The starting design is a nanobody set against a DUF4442 domain-containing protein from Pseudobdellovibrionaceae. Its CDR2 and CDR3 loops and part of its framework cover a target helix and the acidic strands beside it.

Target: MSKGIELEQNLRQQLQNAKDGLKSQLEERGIRLSAADLAALLEEVSPKASHAALSYALDIVRPFSAGMGLRISRLSDTQVEMVVPARTRNLNEVKTMHEGALVTAAIEAAKLLWMRHAPMGSFEINVTRLESELFKVTSEECRVRMELPETVREVVLAEVRDHREAKAEVELKVFDSNDQAVAEFRLHLSFKHTPALPGSEG

Starting nanobody: EVQLQESGGGLVQAGGSLRLSCAASGSDYQIIDVGWYRQAPGKQREVVAVIQKSGSKLYVDSVKGRFTISRDNAKNTVYLQMNSLKPEDTAVYYCNVFIYGKDSRDEWGKGTLVTVSS

Here is the predicted structure of the unmutated complex.
């Protein structure tokens, strides 16, 4: 039982060390990469392997969502889809999908897709308002999907570049295994640009 | 199927104003993000403003305080009010509509020319 926790902590540390080492090497050469740039580089090697590695890292690195088994099934410049498995951690007392699991997956999916576009550094992304509509109860795994229009992306990136902050709204839709709507979320996001490395601005 | 009808471009003196319109027609699509882009001669196309489903408005810095995007839901029309125009605002302005779906896509208008003379 404690071996699983120790292994998870060790993998989390190894992933962070590898990420920090690569960033350090590139910065010694005057090259700065965002988290989105690093994810894109990994995806070129193997899209399926990259999705699996990102899914595993999310399960380890994000303390609140650890153990949920969230799995990335789609990730592109404009779309993310995240699977919420029907495991005990994600179910309520009557074995139906917990609404909180869906909210958590929606927030993580939104952050993941936006991190893909973080220019020279990373975004600090905070949810300032959450609106939801829940259409049905299900005992099945769910798919949380977000689409990112080019216009919204480009304005946000320009605003963060010019003023280090921006605001935007995103919508996420949740489907069951039969592609029937389960829920919808609207997240109001606040973006702040941070330097490429932690602590470089003090 | 969505059809976009742009209007309002033309020639104006620096400091003047124009109002662009983008009317959307066709299938019912009530919840879409609408944006304006512009492309100056010899330059890459750039985003100008977006109005989101909720009515939230986003602007690039070069037009803040001068341009206002708005929406009339009864007419399915989005407007771009352009005030205090400068010669560097000269460009072809394109309306863009993002259609959500299984294979989400952008739909573009044909563009309307705005010329600002000094």

Residues are numbered sequentially along each chain, not by an antibody scheme. Binder Tyr37, Val47 and Leu58 rest on the target helix around Thr151 and Val155. CDR2 reaches target Glu169 and Glu171, while CDR3 meets Glu147 and Pro149.

All structures here are computer models, and every effect on binding is predicted from them rather than measured. Each design mutates the parent, the best nanobody so far.

## Design 1: positions 54 and 105

What happens on mutating serine 54 to tryptophan in CDR2 and arginine 105 to tyrosine in CDR3?

Prediction: binding is improved. Ser54 only hydrogen-bonds to target Glu169, whereas the broad indole ring lies across Glu169, Val170, Glu171 and Arg186. Neither residue at 105 makes steady contact. The added surface may help, but the two effects are not separated. This design becomes the parent.

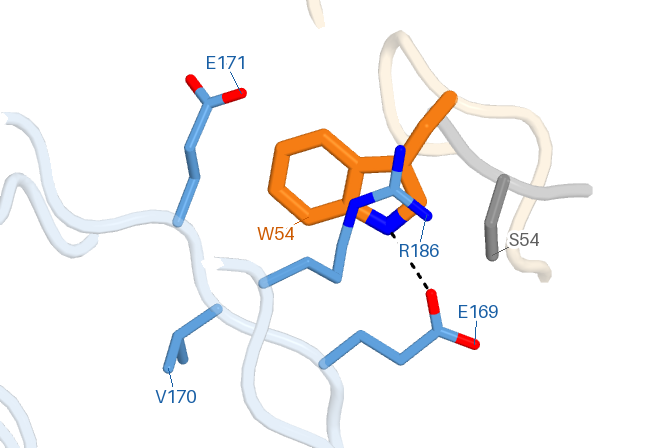
Serine 54 to tryptophan beside target Glu169, Val170, Glu171 and Arg186, with the old side chain gray, the new one orange and target residues blue. Only one of the repeated predictions is pictured each time, with dashes for its possible hydrogen bonds; some don't hold up in repeat predictions, and the text doesn't count them.

## Design 2: positions 98 and 104

How does CDR3 take phenylalanine 98 to leucine with serine 104 to arginine?

Prediction: affinity is lower. In the parent, Phe98 rests against target Pro149 and Ser104 grazes Glu147. The variant cannot be placed reliably, so explanations are tentative: leucine may miss the flat contact that an aromatic ring offers proline.

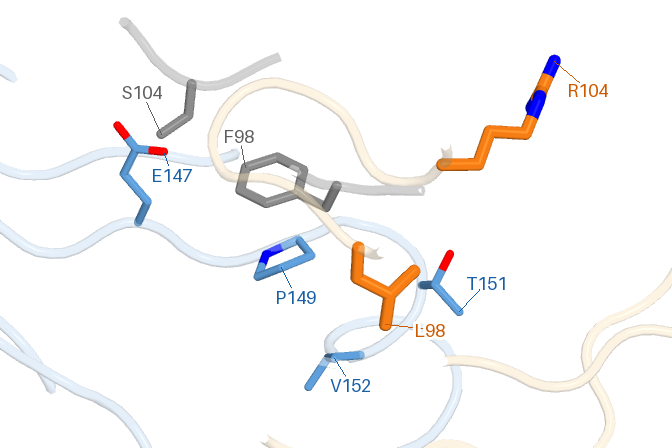
Phenylalanine 98 to leucine and serine 104 to arginine, near target Glu147 and Pro149.

## Design 3: positions 54 and 103

Suppose we return tryptophan 54 to serine and change aspartate 103 to glutamate in CDR3?

Prediction: binding is essentially unchanged. Ser54 trades the ring's contacts for a hydrogen bond to target Glu169, and neither acid at 103 engages the target steadily. This cautions against crediting tryptophan alone for design 1. The parent stays, Trp54 included.

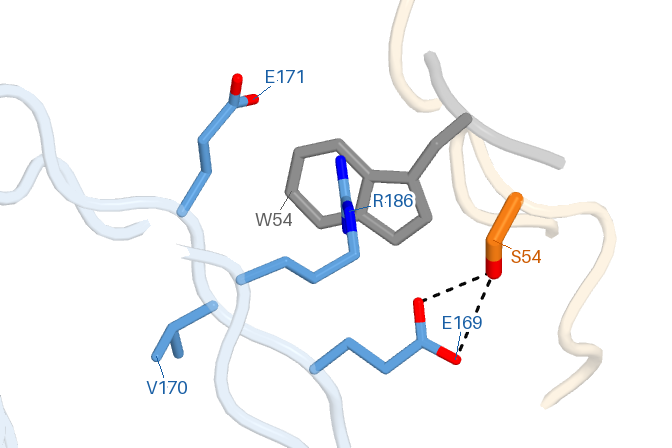
Tryptophan 54 to serine, beside target Glu169, Val170, Glu171 and Arg186.

## Design 4: positions 33 and 58

What about aspartate 33 to tyrosine in CDR1, with leucine 58 to isoleucine in CDR2?

Prediction: a large loss. Asp33 skims target Pro149 and Val152, and Leu58 sits against Val155. No dependable pose emerges for the variant. Tyrosine may crowd the interface, or isoleucine's earlier branch may fit the helix poorly.

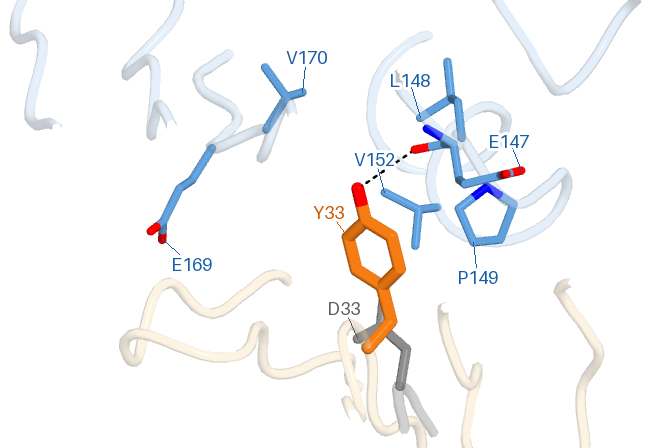
Aspartate 33 to tyrosine, near target Pro149, Val152 and Glu169.

## Design 5: positions 52 and 58

Within CDR2, what follows from glutamine 52 to leucine and leucine 58 to aspartate?

Prediction: binding is sharply reduced. Gln52 touches target Val152 and hydrogen-bonds to the backbone of Glu169, a bond leucine's side chain cannot make. Aspartate would put a charge against Val155. Either could hurt, though the new pose is too uncertain to tell.

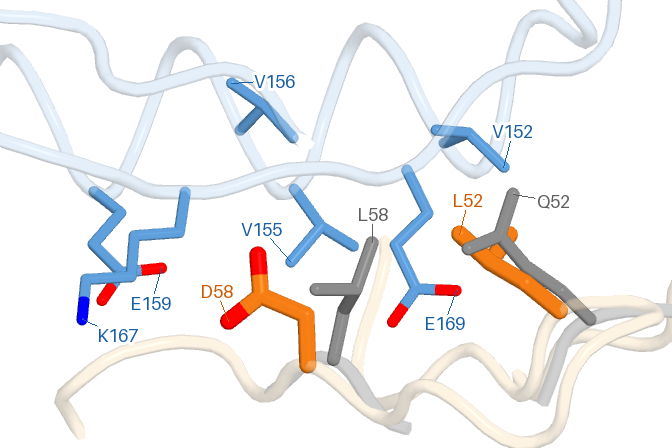
Glutamine 52 to leucine and leucine 58 to aspartate, laid onto the parent's pose near target Val152, Val155 and Glu169.

## Design 6: positions 58 and 59

And leucine 58 to glutamate, alongside tyrosine 59 to serine?

Prediction: affinity drops. Leu58 contacts target Val155, while Tyr59 only brushes Val155 and Glu159. The model settles on no clear arrangement, but an acid plausibly suits neither the valine nor the nearby glutamate. We keep the parent from design 1.

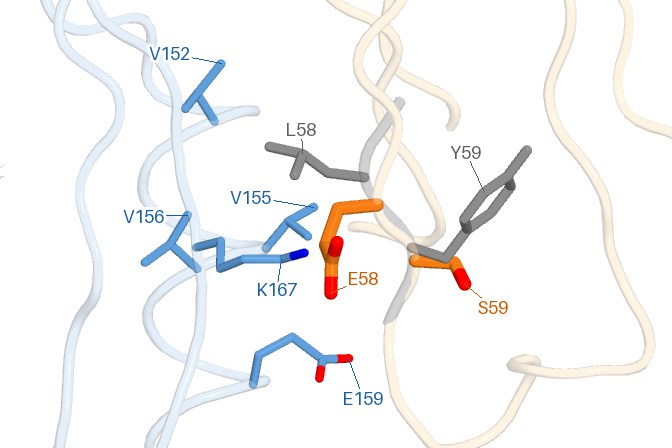
Leucine 58 to glutamate and tyrosine 59 to serine, near target Val155 and Glu159.

## Design 7: positions 29 and 103

What comes of tyrosine 29 to leucine in CDR1, plus aspartate 103 to serine?

Prediction: a gain. Position 29 has no steady contact before or after. Ser103, unlike the aspartate, hydrogen-bonds to target Gln79 and Glu147. Binder Gly101 now bonds through its backbone to Glu147, and Tyr105 to the backbone of target Glu150. Removing a negative charge probably lets CDR3 approach this acidic surface. Both mutations enter the new parent.

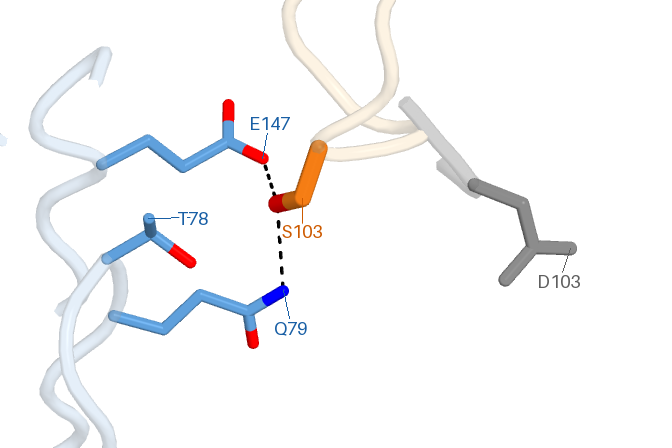
Aspartate 103 to serine near target Gln79 and Glu147, with the old binder laid onto the new pose.

## Design 8: positions 54 and 103

From here, what if we mutate tryptophan 54 to serine and serine 103 to glutamate?

Prediction: affinity is much lower, and the pose is uncertain. The parent's Trp54 covers target Glu169 and its neighbours, and Ser103 bonds to Gln79 and Glu147. Since design 3 tolerates Ser54, suspicion falls on bringing an acid back beside Glu147, although the parents differ.

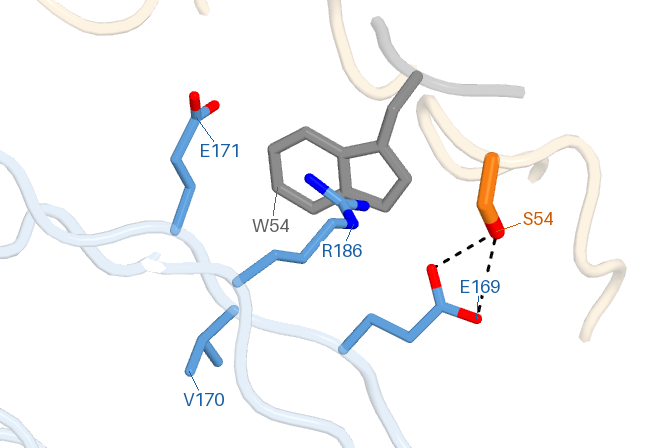
Tryptophan 54 to serine, shown with target Glu169, Val170, Glu171 and Arg186.

## Design 9: positions 59 and 105

Where do tyrosine 59 to serine and tyrosine 105 to glutamate leave us?

Prediction: binding is greatly reduced. Position 59 keeps its faint contacts. Tyr105 lies against target Thr151 and bonds to the backbone of Glu150 and Thr151, but glutamate makes no steady contact. Binder Ser103 loses its hydrogen bonds too, suggesting that Tyr105 helps seat the loop.

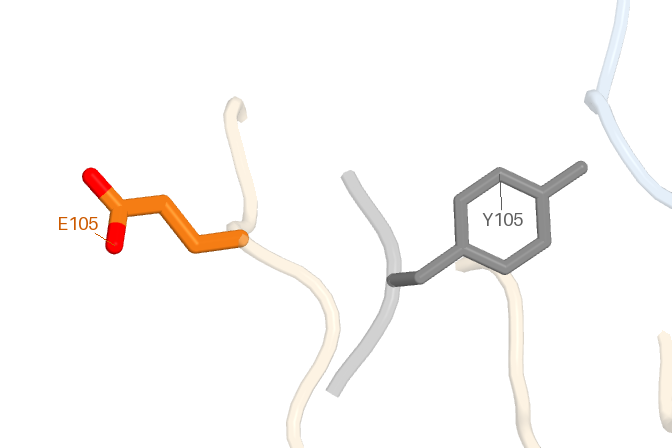
Tyrosine 105 to glutamate, with the old binder laid onto the new pose and no target residue close enough to draw.

## Design 10: positions 33 and 105

How about aspartate 33 to threonine with tyrosine 105 to proline?

Prediction: a heavy loss. Asp33 lightly touches target Pro149 and Val152, while Tyr105 holds Glu150 and Thr151. The variant's placement is unreliable, but proline removes the aromatic ring and constrains the backbone, which could unsettle CDR3.

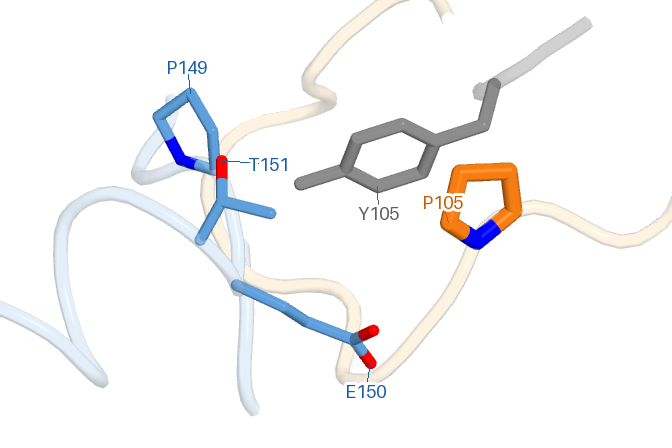
Tyrosine 105 to proline, laid onto the parent's pose near target Pro149, Glu150 and Thr151.

## Design 11: positions 100 and 103

What do tyrosine 100 to leucine and serine 103 to glycine do in CDR3?

Prediction: affinity falls steeply. Leu100 keeps tyrosine's contact with target Glu147 but loses Pro149, and glycine has no hydroxyl for Gln79 or Glu147. Binder Tyr105 also lets go. New hydrogen bonds from binder Asp33 and Ser104 apparently cannot compensate. Design 7 remains the parent.

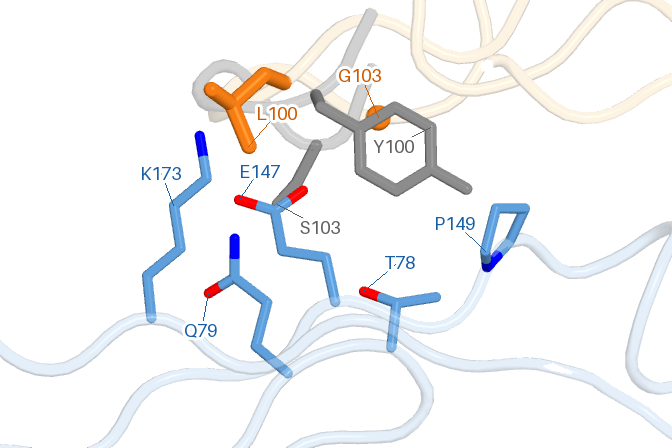
Tyrosine 100 to leucine and serine 103 to glycine, near target Gln79, Glu147 and Pro149.

## Design 12: positions 35 and 98

What is the effect of glycine 35 to threonine in CDR1 and phenylalanine 98 to tyrosine?

Prediction: affinity is higher. Where glycine makes no steady contact, Thr35 touches and hydrogen-bonds to target Thr151. Tyr98 keeps a ring against Pro149 and adds a bond to Glu147. Each mutation supplies a hydroxyl near a partner, so both may contribute. This is now the parent.

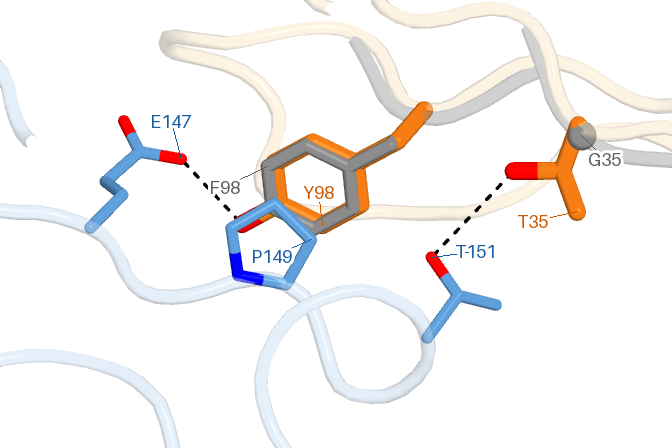
Glycine 35 to threonine and phenylalanine 98 to tyrosine, beside target Glu147, Pro149 and Thr151.

## Design 13: positions 34 and 53

What should we expect of valine 34 to threonine in CDR1 and lysine 53 to arginine in CDR2?

Prediction: binding is reduced. Position 34 makes no steady contact either way, and arginine preserves lysine's salt bridge to target Glu171. Elsewhere, binder Ser103 loses its hydrogen bonds and Tyr105 its bond to target Glu150. Contacts at the mutated sites do not explain this.

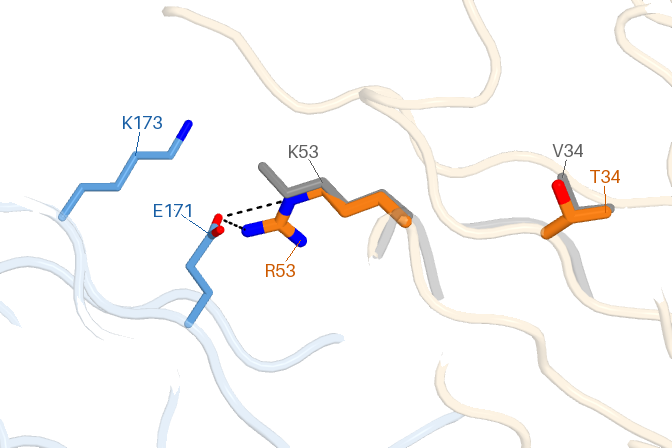
Lysine 53 to arginine and valine 34 to threonine, with target Glu171 and Lys173.

## Design 14: positions 59 and 99

And if we change tyrosine 59 to methionine and isoleucine 99 to valine?

Prediction: binding stays about the same. Before and after, position 59 just grazes target Val155, and position 99 grazes Glu147. Such marginal contacts seem to allow some freedom. The parent is retained.

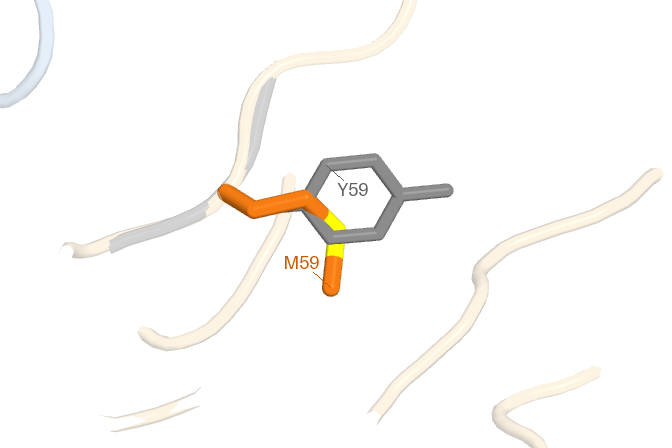
Tyrosine 59 to methionine, with no target residue near enough to draw.

## Design 15: positions 54 and 58

How does CDR2 respond to tryptophan 54 to asparagine and leucine 58 to tryptophan?

Prediction: a large loss. The parent's Trp54 spans target Glu169 through Glu171 and Arg186, and Leu58 nestles against Val152 and Val156. Without a trustworthy pose, we can only infer that asparagine covers too little or that tryptophan crowds the helix.

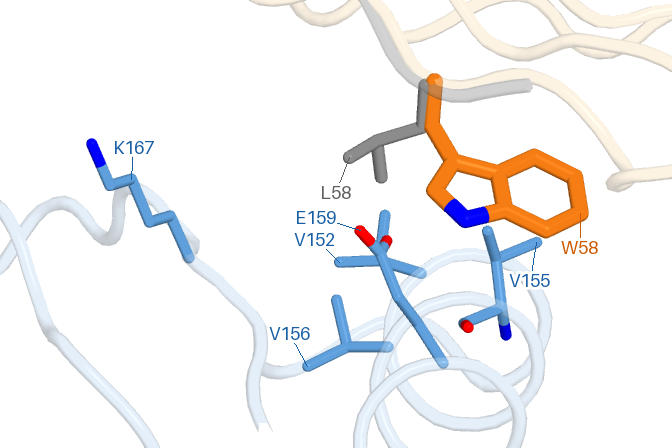
Leucine 58 to tryptophan, laid onto the parent's pose near target Val152, Val155 and Val156.

## The nanobody and its target

Design 12 is the best overall, with a confidently modelled interface and predicted binding far better than the start's. It carries Leu29, Thr35, Trp54, Tyr98, Ser103 and Tyr105.

Final nanobody: EVQLQESGGGLVQAGGSLRLSCAASGSDLQIIDVTWYRQAPGKQREVVAVIQKWGSKLYVDSVKGRFTISRDNAKNTVYLQMNSLKPEDTAVYYCNVYIYGKSSYDEWGKGTLVTVSS

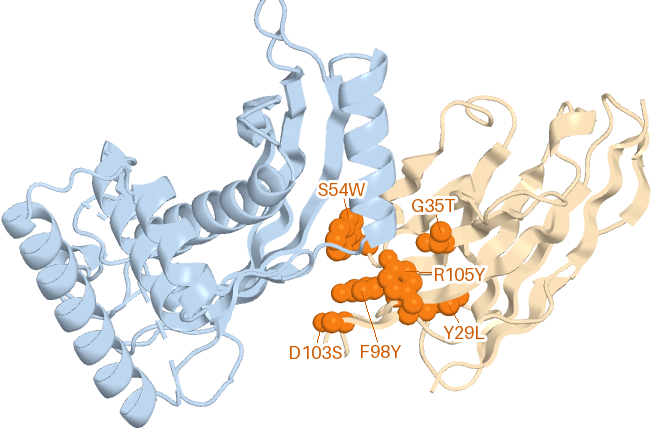
The whole final complex, with the target pale blue, the binder pale orange and side chains that differ from the start as orange spheres.

So what does this target want? The predictions favor uncharged hydrogen-bonding side chains and aromatic rings around target Glu147 through Thr151. Binder Ser103 and Tyr98 offer hydroxyls to Glu147, Tyr98 and Tyr100 cover Pro149, and Thr35 and Tyr105 hold Thr151.

Along the helix, they favor leucine at binder position 58 against the target's valines; every design replacing it fares worse, though always with a second mutation. Binder Lys53 and Lys64 pair with target Glu171 and Glu159. Trp54 covers the strand around Glu169, although serine is tolerated there in one setting.

The predictions argue against acids at binder positions 58, 103 and 105, and against giving up the rings at 98, 100 and 105.